User: The target is the bacterial molybdopterin synthase sulfur carrier subunit: MGPAPTITIHVPGPLRTYCAGAAQLSISAHTVRAALEDLEWSQSALYRNVCDETGTLRRHLNVFVNADNVRDLDGIDTTLTPGDVLTILPAVSGG

The starting minibinder is: DIFEEIIRSIKDEVRRHFIEDSGEKYFTLEYIDENGNKILVNFDYDEDDDTVEVVFLFKDTNSIEVVYFPYDDFIKLINQ

Where do they meet?

Reply: The binder's sheet covers target strand residues His10, Phe64 and Leu89, with polar contacts around target Gly13, Arg16, Ala67 and Asp68 and along the target's tail. All structures and outcomes here are computed, none measured. Each mutant is compared with the parent, the best design so far, and substitutions are always in the binder.

User: Do tyrosine 26 to proline and valine 66 to isoleucine make a better binder? Loop residue Tyr26 rests on target Pro12, Pro14 and Pro90; Val66, in strand 4, grazes target His10.

Reply: Yes, binding is predicted to improve, and this becomes the parent. Pro26 keeps target Pro14 and Pro90, and Ile66 packs against His10, though binder Leu57 leaves target Leu89. A stiffer loop or fuller packing could be responsible.

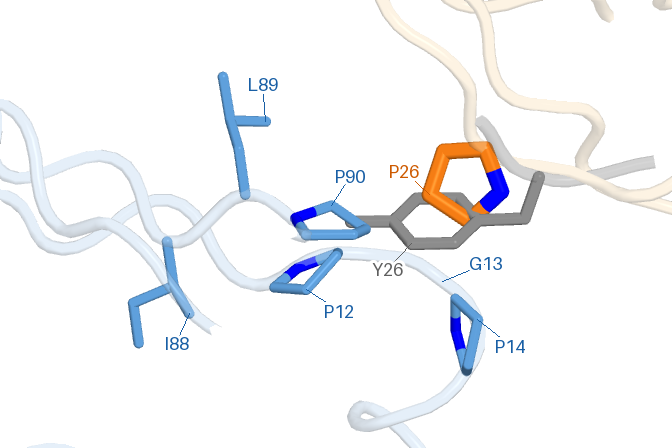
Tyrosine 26 to proline near target Pro12, Pro14 and Pro90, with the old side chain gray, the new orange and the target blue. These views use one predicted model apiece and draw its polar contacts as dashes; the text goes by what most predictions agree on, which may be fewer bonds.

User: What is the verdict on aspartate 44 to proline with leucine 57 to glutamate? Asp44, in strand 2, hydrogen-bonds to the target's Gly13 backbone; Leu57, in strand 3, lies against target Phe64 and Ala67.

Reply: A large predicted hindrance, with no reliable pose. Proline cannot make that side-chain bond, and glutamate probably suits the nonpolar patch badly.

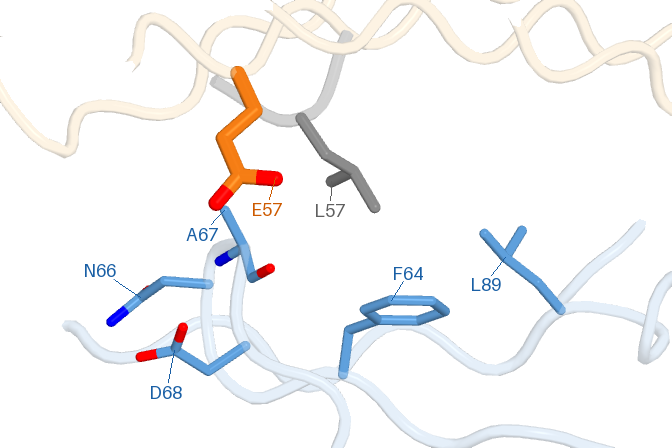
Leucine 57 to glutamate, overlaid on the parent's pose, near target Phe64 and Ala67.

User: How does isoleucine 64 to methionine affect the bound state? Ile64, in strand 4, touches target Val85 and Thr87.

Reply: The modelled complex is stabilised, and the substitution is kept. Met64 retains target Val85 and trades Thr87 for His10, perhaps through its longer, flexible reach.

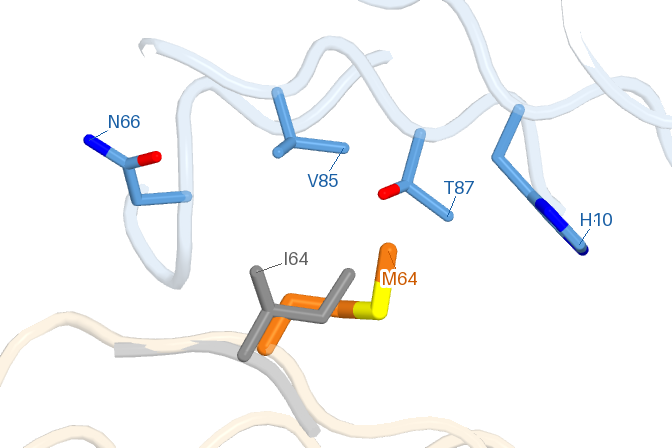
Isoleucine 64 to methionine beside target His10, Val85 and Thr87.

User: Is the mutant with glutamate 53 to alanine and leucine 57 to methionine better? Glu53, in strand 3, hydrogen-bonds to target His10 and pairs with target Arg16; Leu57 contacts target Phe64, Ala67 and, in this parent, Leu89.

Reply: No, it is predicted to be far poorer, and its placement is uncertain. Losing the glutamate's polar contacts is a plausible cause, though methionine may contribute.

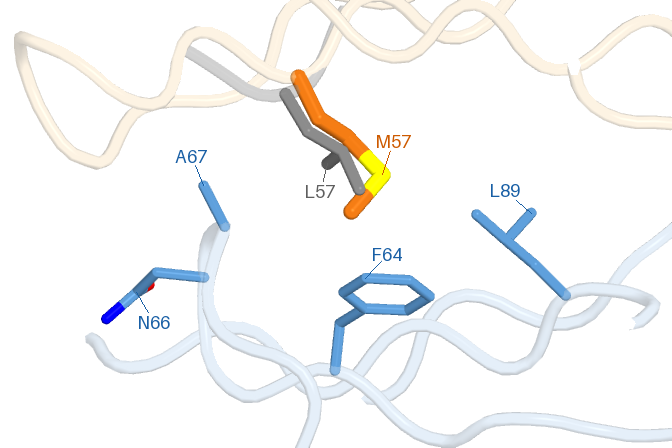
Leucine 57 to methionine near target Phe64, Ala67 and Leu89.

User: Do lysine 11 to glycine and isoleucine 19 to leucine help or hinder? Both lie in helix 1, without lasting target contact.

Reply: Neither, by prediction, so the parent stays. The new residues also make no stable contact, which probably explains it.

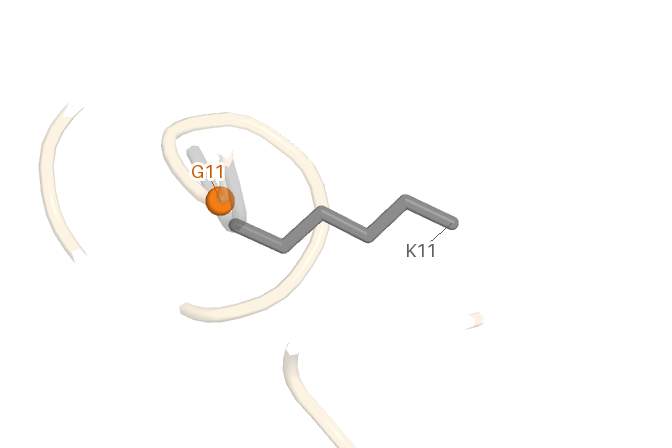
Lysine 11 to glycine, with no target residue nearby.

User: What happens to the complex with lysine 25 to serine and phenylalanine 69 to tyrosine? Loop residue Lys25 brushes target Pro14; Phe69, in strand 4, has no regular target partner.

Reply: It is predicted to be more stable, and both carry forward. Neither new residue engages the target, but binder Thr28 regains a backbone hydrogen bond to target Ser93, seen in the starting design. The effect may be indirect.

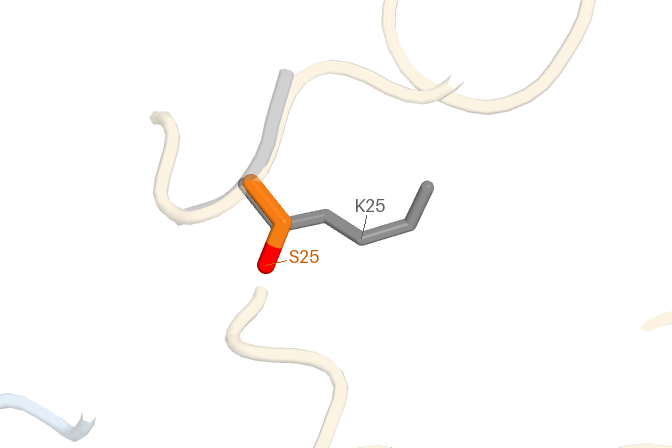
Lysine 25 to serine, with no target residue in range.

User: Do serine 63 to phenylalanine and isoleucine 66 to threonine improve the binder? In strand 4, Ser63 grazes target Ala67 and Ile66 leans on target His10.

Reply: No, predicted binding is far poorer. Phe63 still only grazes Ala67, while Thr66 hardly reaches His10, suggesting that lost nonpolar packing matters.

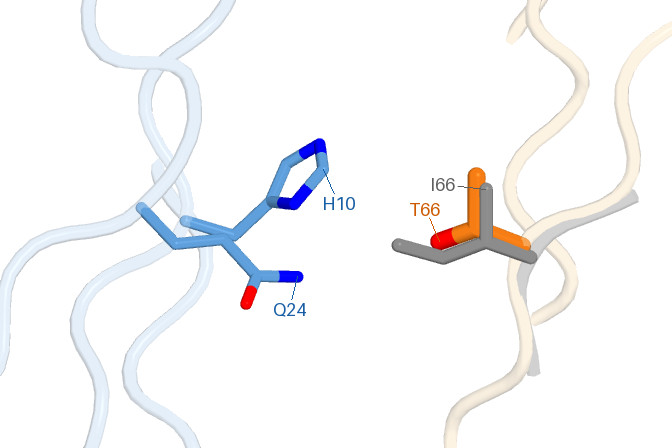
Isoleucine 66 to threonine beside target His10 and Gln24.

User: What is your verdict on leucine 57 to histidine with asparagine 62 to methionine? Leu57 covers target Phe64 and Ala67; Asn62, in strand 4, hydrogen-bonds to that alanine's backbone.

Reply: A major hindrance in the model, leaving no trustworthy pose. Histidine brings polarity to a greasy patch, and methionine cannot replace the amide's bond; either might be responsible.

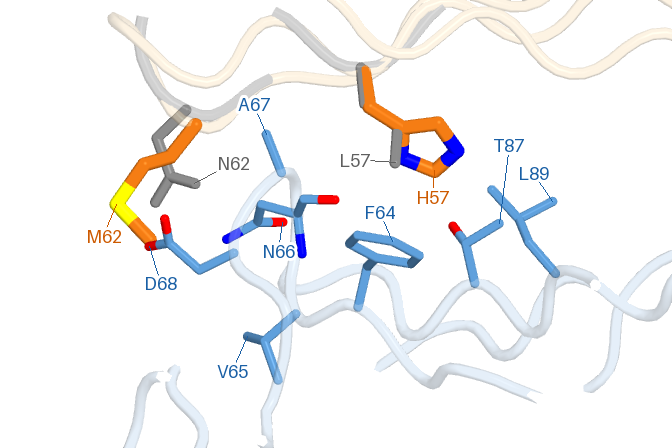
Leucine 57 to histidine and asparagine 62 to methionine, overlaid on the parent's pose, near target Phe64 and Ala67.

User: How do aspartate 21 to serine and asparagine 62 to tyrosine affect the bound state? Loop residue Asp21 lacks a steady target partner; Asn62 bonds to target Ala67.

Reply: The computed complex is greatly destabilised. Ser21 stays uninvolved, and Tyr62 rests on target Asp68 without the backbone bond, the likely cost. Binder Leu57 gains target Leu89, while Ile66 loses target His10.

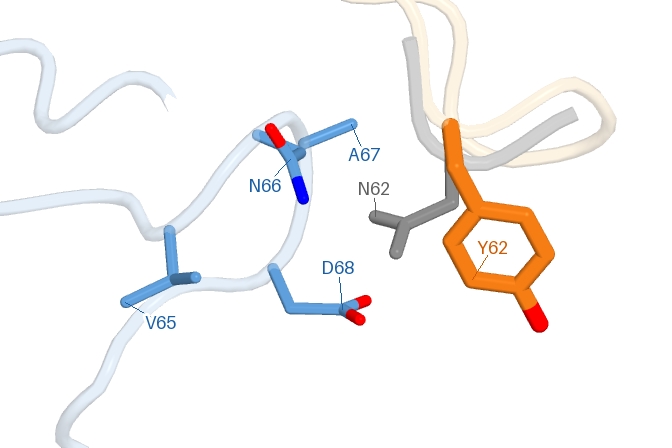
Asparagine 62 to tyrosine near target Ala67 and Asp68.

User: Is the binder better with glutamate 53 to aspartate and isoleucine 66 to methionine? Both old residues contact target His10, and Glu53 also pairs with target Arg16.

Reply: No, it is predicted to be much poorer. Asp53 keeps the salt bridge but loses the His10 hydrogen bond, although binder Met66 and Val55 pack against that histidine. Aspartate may be too short to serve both partners.

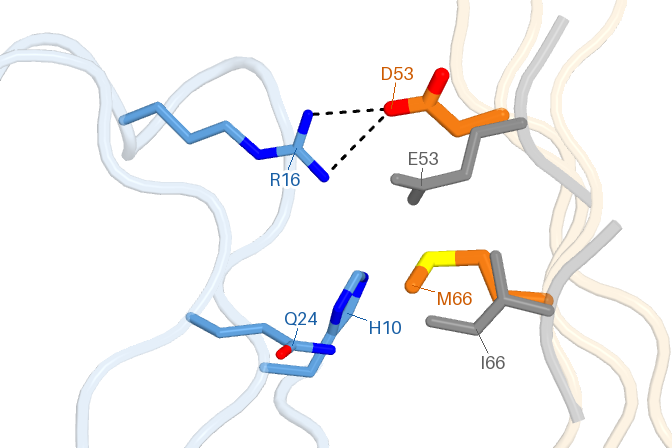
Glutamate 53 to aspartate and isoleucine 66 to methionine near target His10 and Arg16.

User: Are glutamate 24 to arginine and lysine 59 to leucine, both in loops, a help or a hindrance? Glu24 skims target Ser93; Lys59 touches target Ala67, bonds to its backbone and pairs with target Asp68.

Reply: A severe predicted hindrance, with no dependable pose. Leucine can make neither polar contact, a likely cause, though Arg24 cannot be excluded.

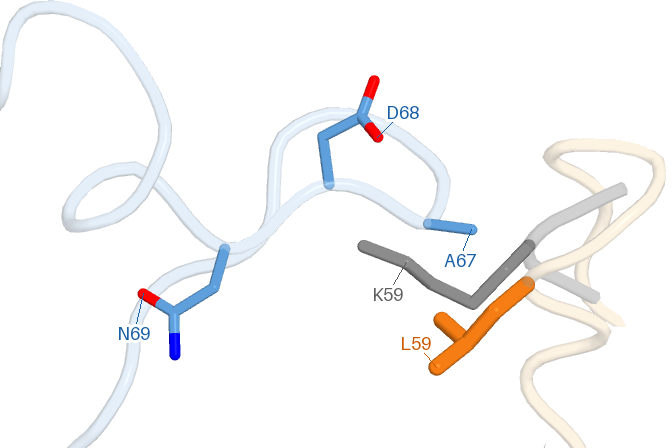
Lysine 59 to leucine beside target Ala67 and Asp68.

User: How does the complex respond to glutamate 30 to leucine and leucine 40 to isoleucine? Glu30, in strand 1, has no persistent target contact; Leu40, in strand 2, meets target Phe64.

Reply: It is stabilised in the prediction, making this the parent. Ile40 keeps Phe64, Leu30 brushes target Val92, and the binder's own Arg16 bonds to the target's Gly95 backbone. A better-seated target tail may explain it.

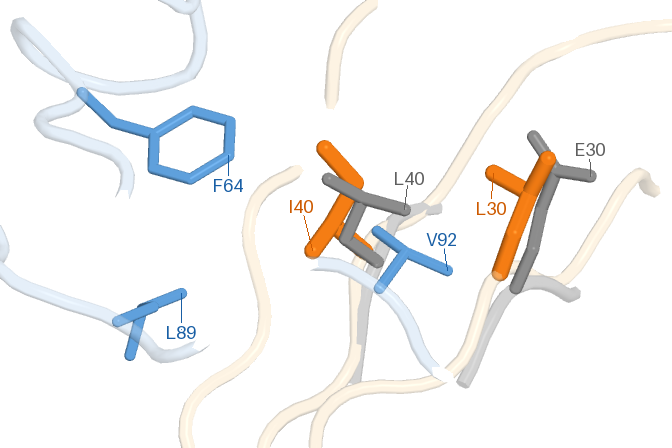
Leucine 40 to isoleucine and glutamate 30 to leucine near target Phe64, Leu89 and Val92.

User: Do tyrosine 68 to threonine, in strand 4, and isoleucine 78 to alanine, in helix 2, give a better binder? Neither old residue consistently touches the target.

Reply: No, a poorer one is predicted. The new residues also lack target contacts, and binder Arg16 loses target Gly95. Direct contacts explain little; smaller side chains might loosen the binder's fold.

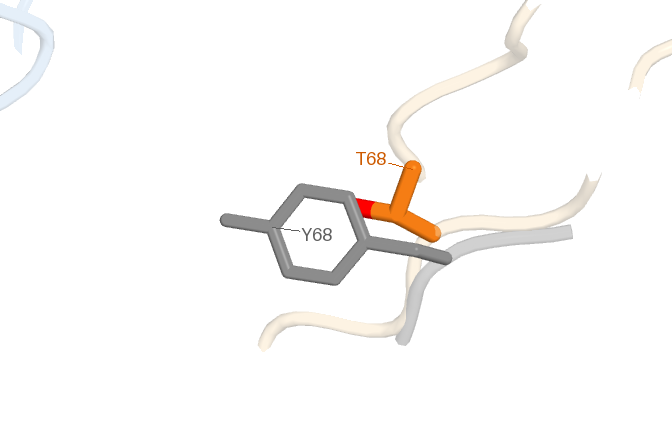
Tyrosine 68 to threonine, with no target residue close by.

User: Does asparagine 42 to serine, with isoleucine 78 to alanine, help or hinder? Asn42, in strand 2, touches target Leu89; Ile78 has no target partner.

Reply: It hinders predicted binding. Ser42 still touches Leu89, now joined by binder Leu57, but the bond to target Gly95 disappears again. Ala78, shared with the previous mutant, is a suspect.

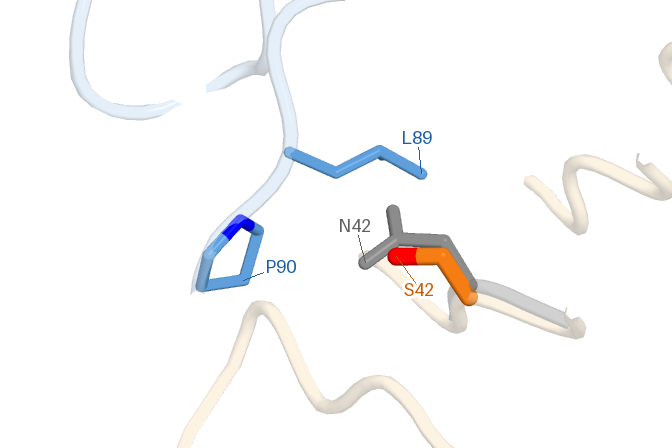
Asparagine 42 to serine beside target Leu89 and Pro90.

User: What does aspartate 44 to serine do to the bound state? Asp44 bonds to the target's Gly13 backbone.

Reply: It is strongly destabilised in the model. Ser44 makes no lasting contact, and the bond to target Gly95 goes, though binder Leu57 gains target Leu89. Aspartate probably caps the start of the target's short helix, and serine lacks its reach and charge.

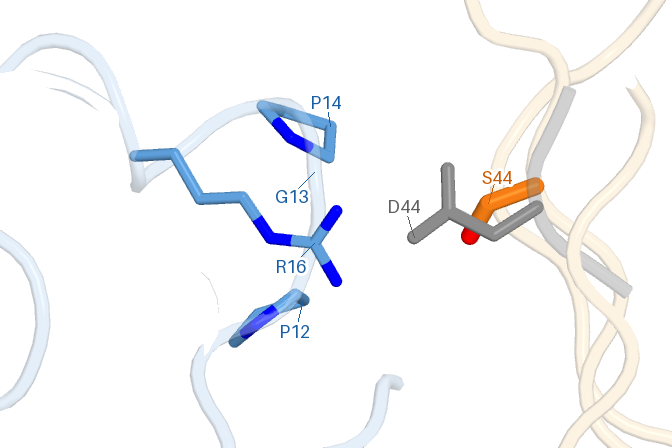
Aspartate 44 to serine near target Gly13, Pro14 and Arg16.

User: Is the mutant with lysine 38 to glutamate and methionine 64 to valine better? Lys38, in strand 2, has no stable target contact; Met64 rests on target His10.

Reply: No, it is predicted to be on par, so the parent stays. Val64 meets target Asn66 and Val85, perhaps offsetting the lost bonds from binder Arg16 and Lys59 to the target's backbone.

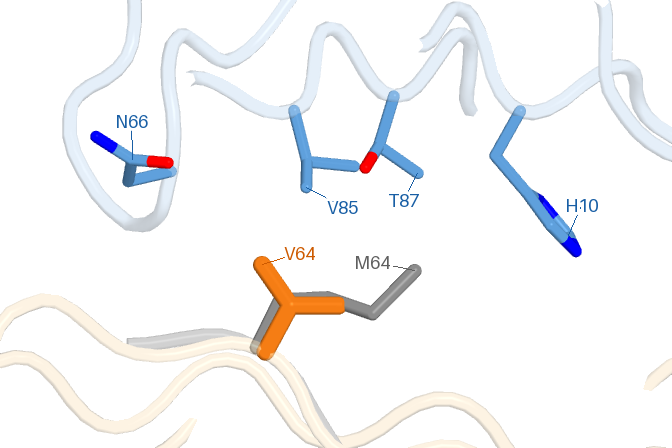
Methionine 64 to valine near target His10, Asn66 and Val85.

User: Which design is best overall?

Reply: The one carrying Ser25, Pro26, Leu30, Ile40, Met64, Ile66 and Tyr69. It is predicted to bind far better than the start, with a confidently modelled interface: DIFEEIIRSIKDEVRRHFIEDSGESPFTLLYIDENGNKIIVNFDYDEDDDTVEVVFLFKDTNSMEIVYYPYDDFIKLINQ

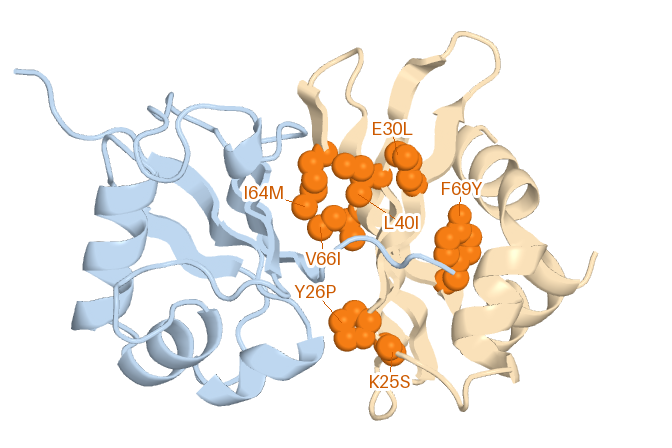
The final complex, with the target pale blue, the binder pale orange and the substituted side chains as orange spheres.

User: What does this target want from a binder?

Reply: The predictions favor nonpolar packing bordered by well-placed polar groups. For packing, they favor binder Ile40 and Leu57 on target Phe64, Pro26 on target Pro14 and Pro90, and Met64 and Ile66 on target His10, though position 64 appears to tolerate valine.

The clearest polar preference is binder Asp44 at target Gly13. Paired substitutions also support keeping Glu53 for target His10 and Arg16, and Lys59 and Asn62 for the target's Ala67–Asp68 loop, while binder Thr28 pairs with the tail's backbone. The predictions argue against shortening those anchors or making them hydrophobic, putting polar residues at binder positions 57 or 66, and possibly trimming binder Ile78.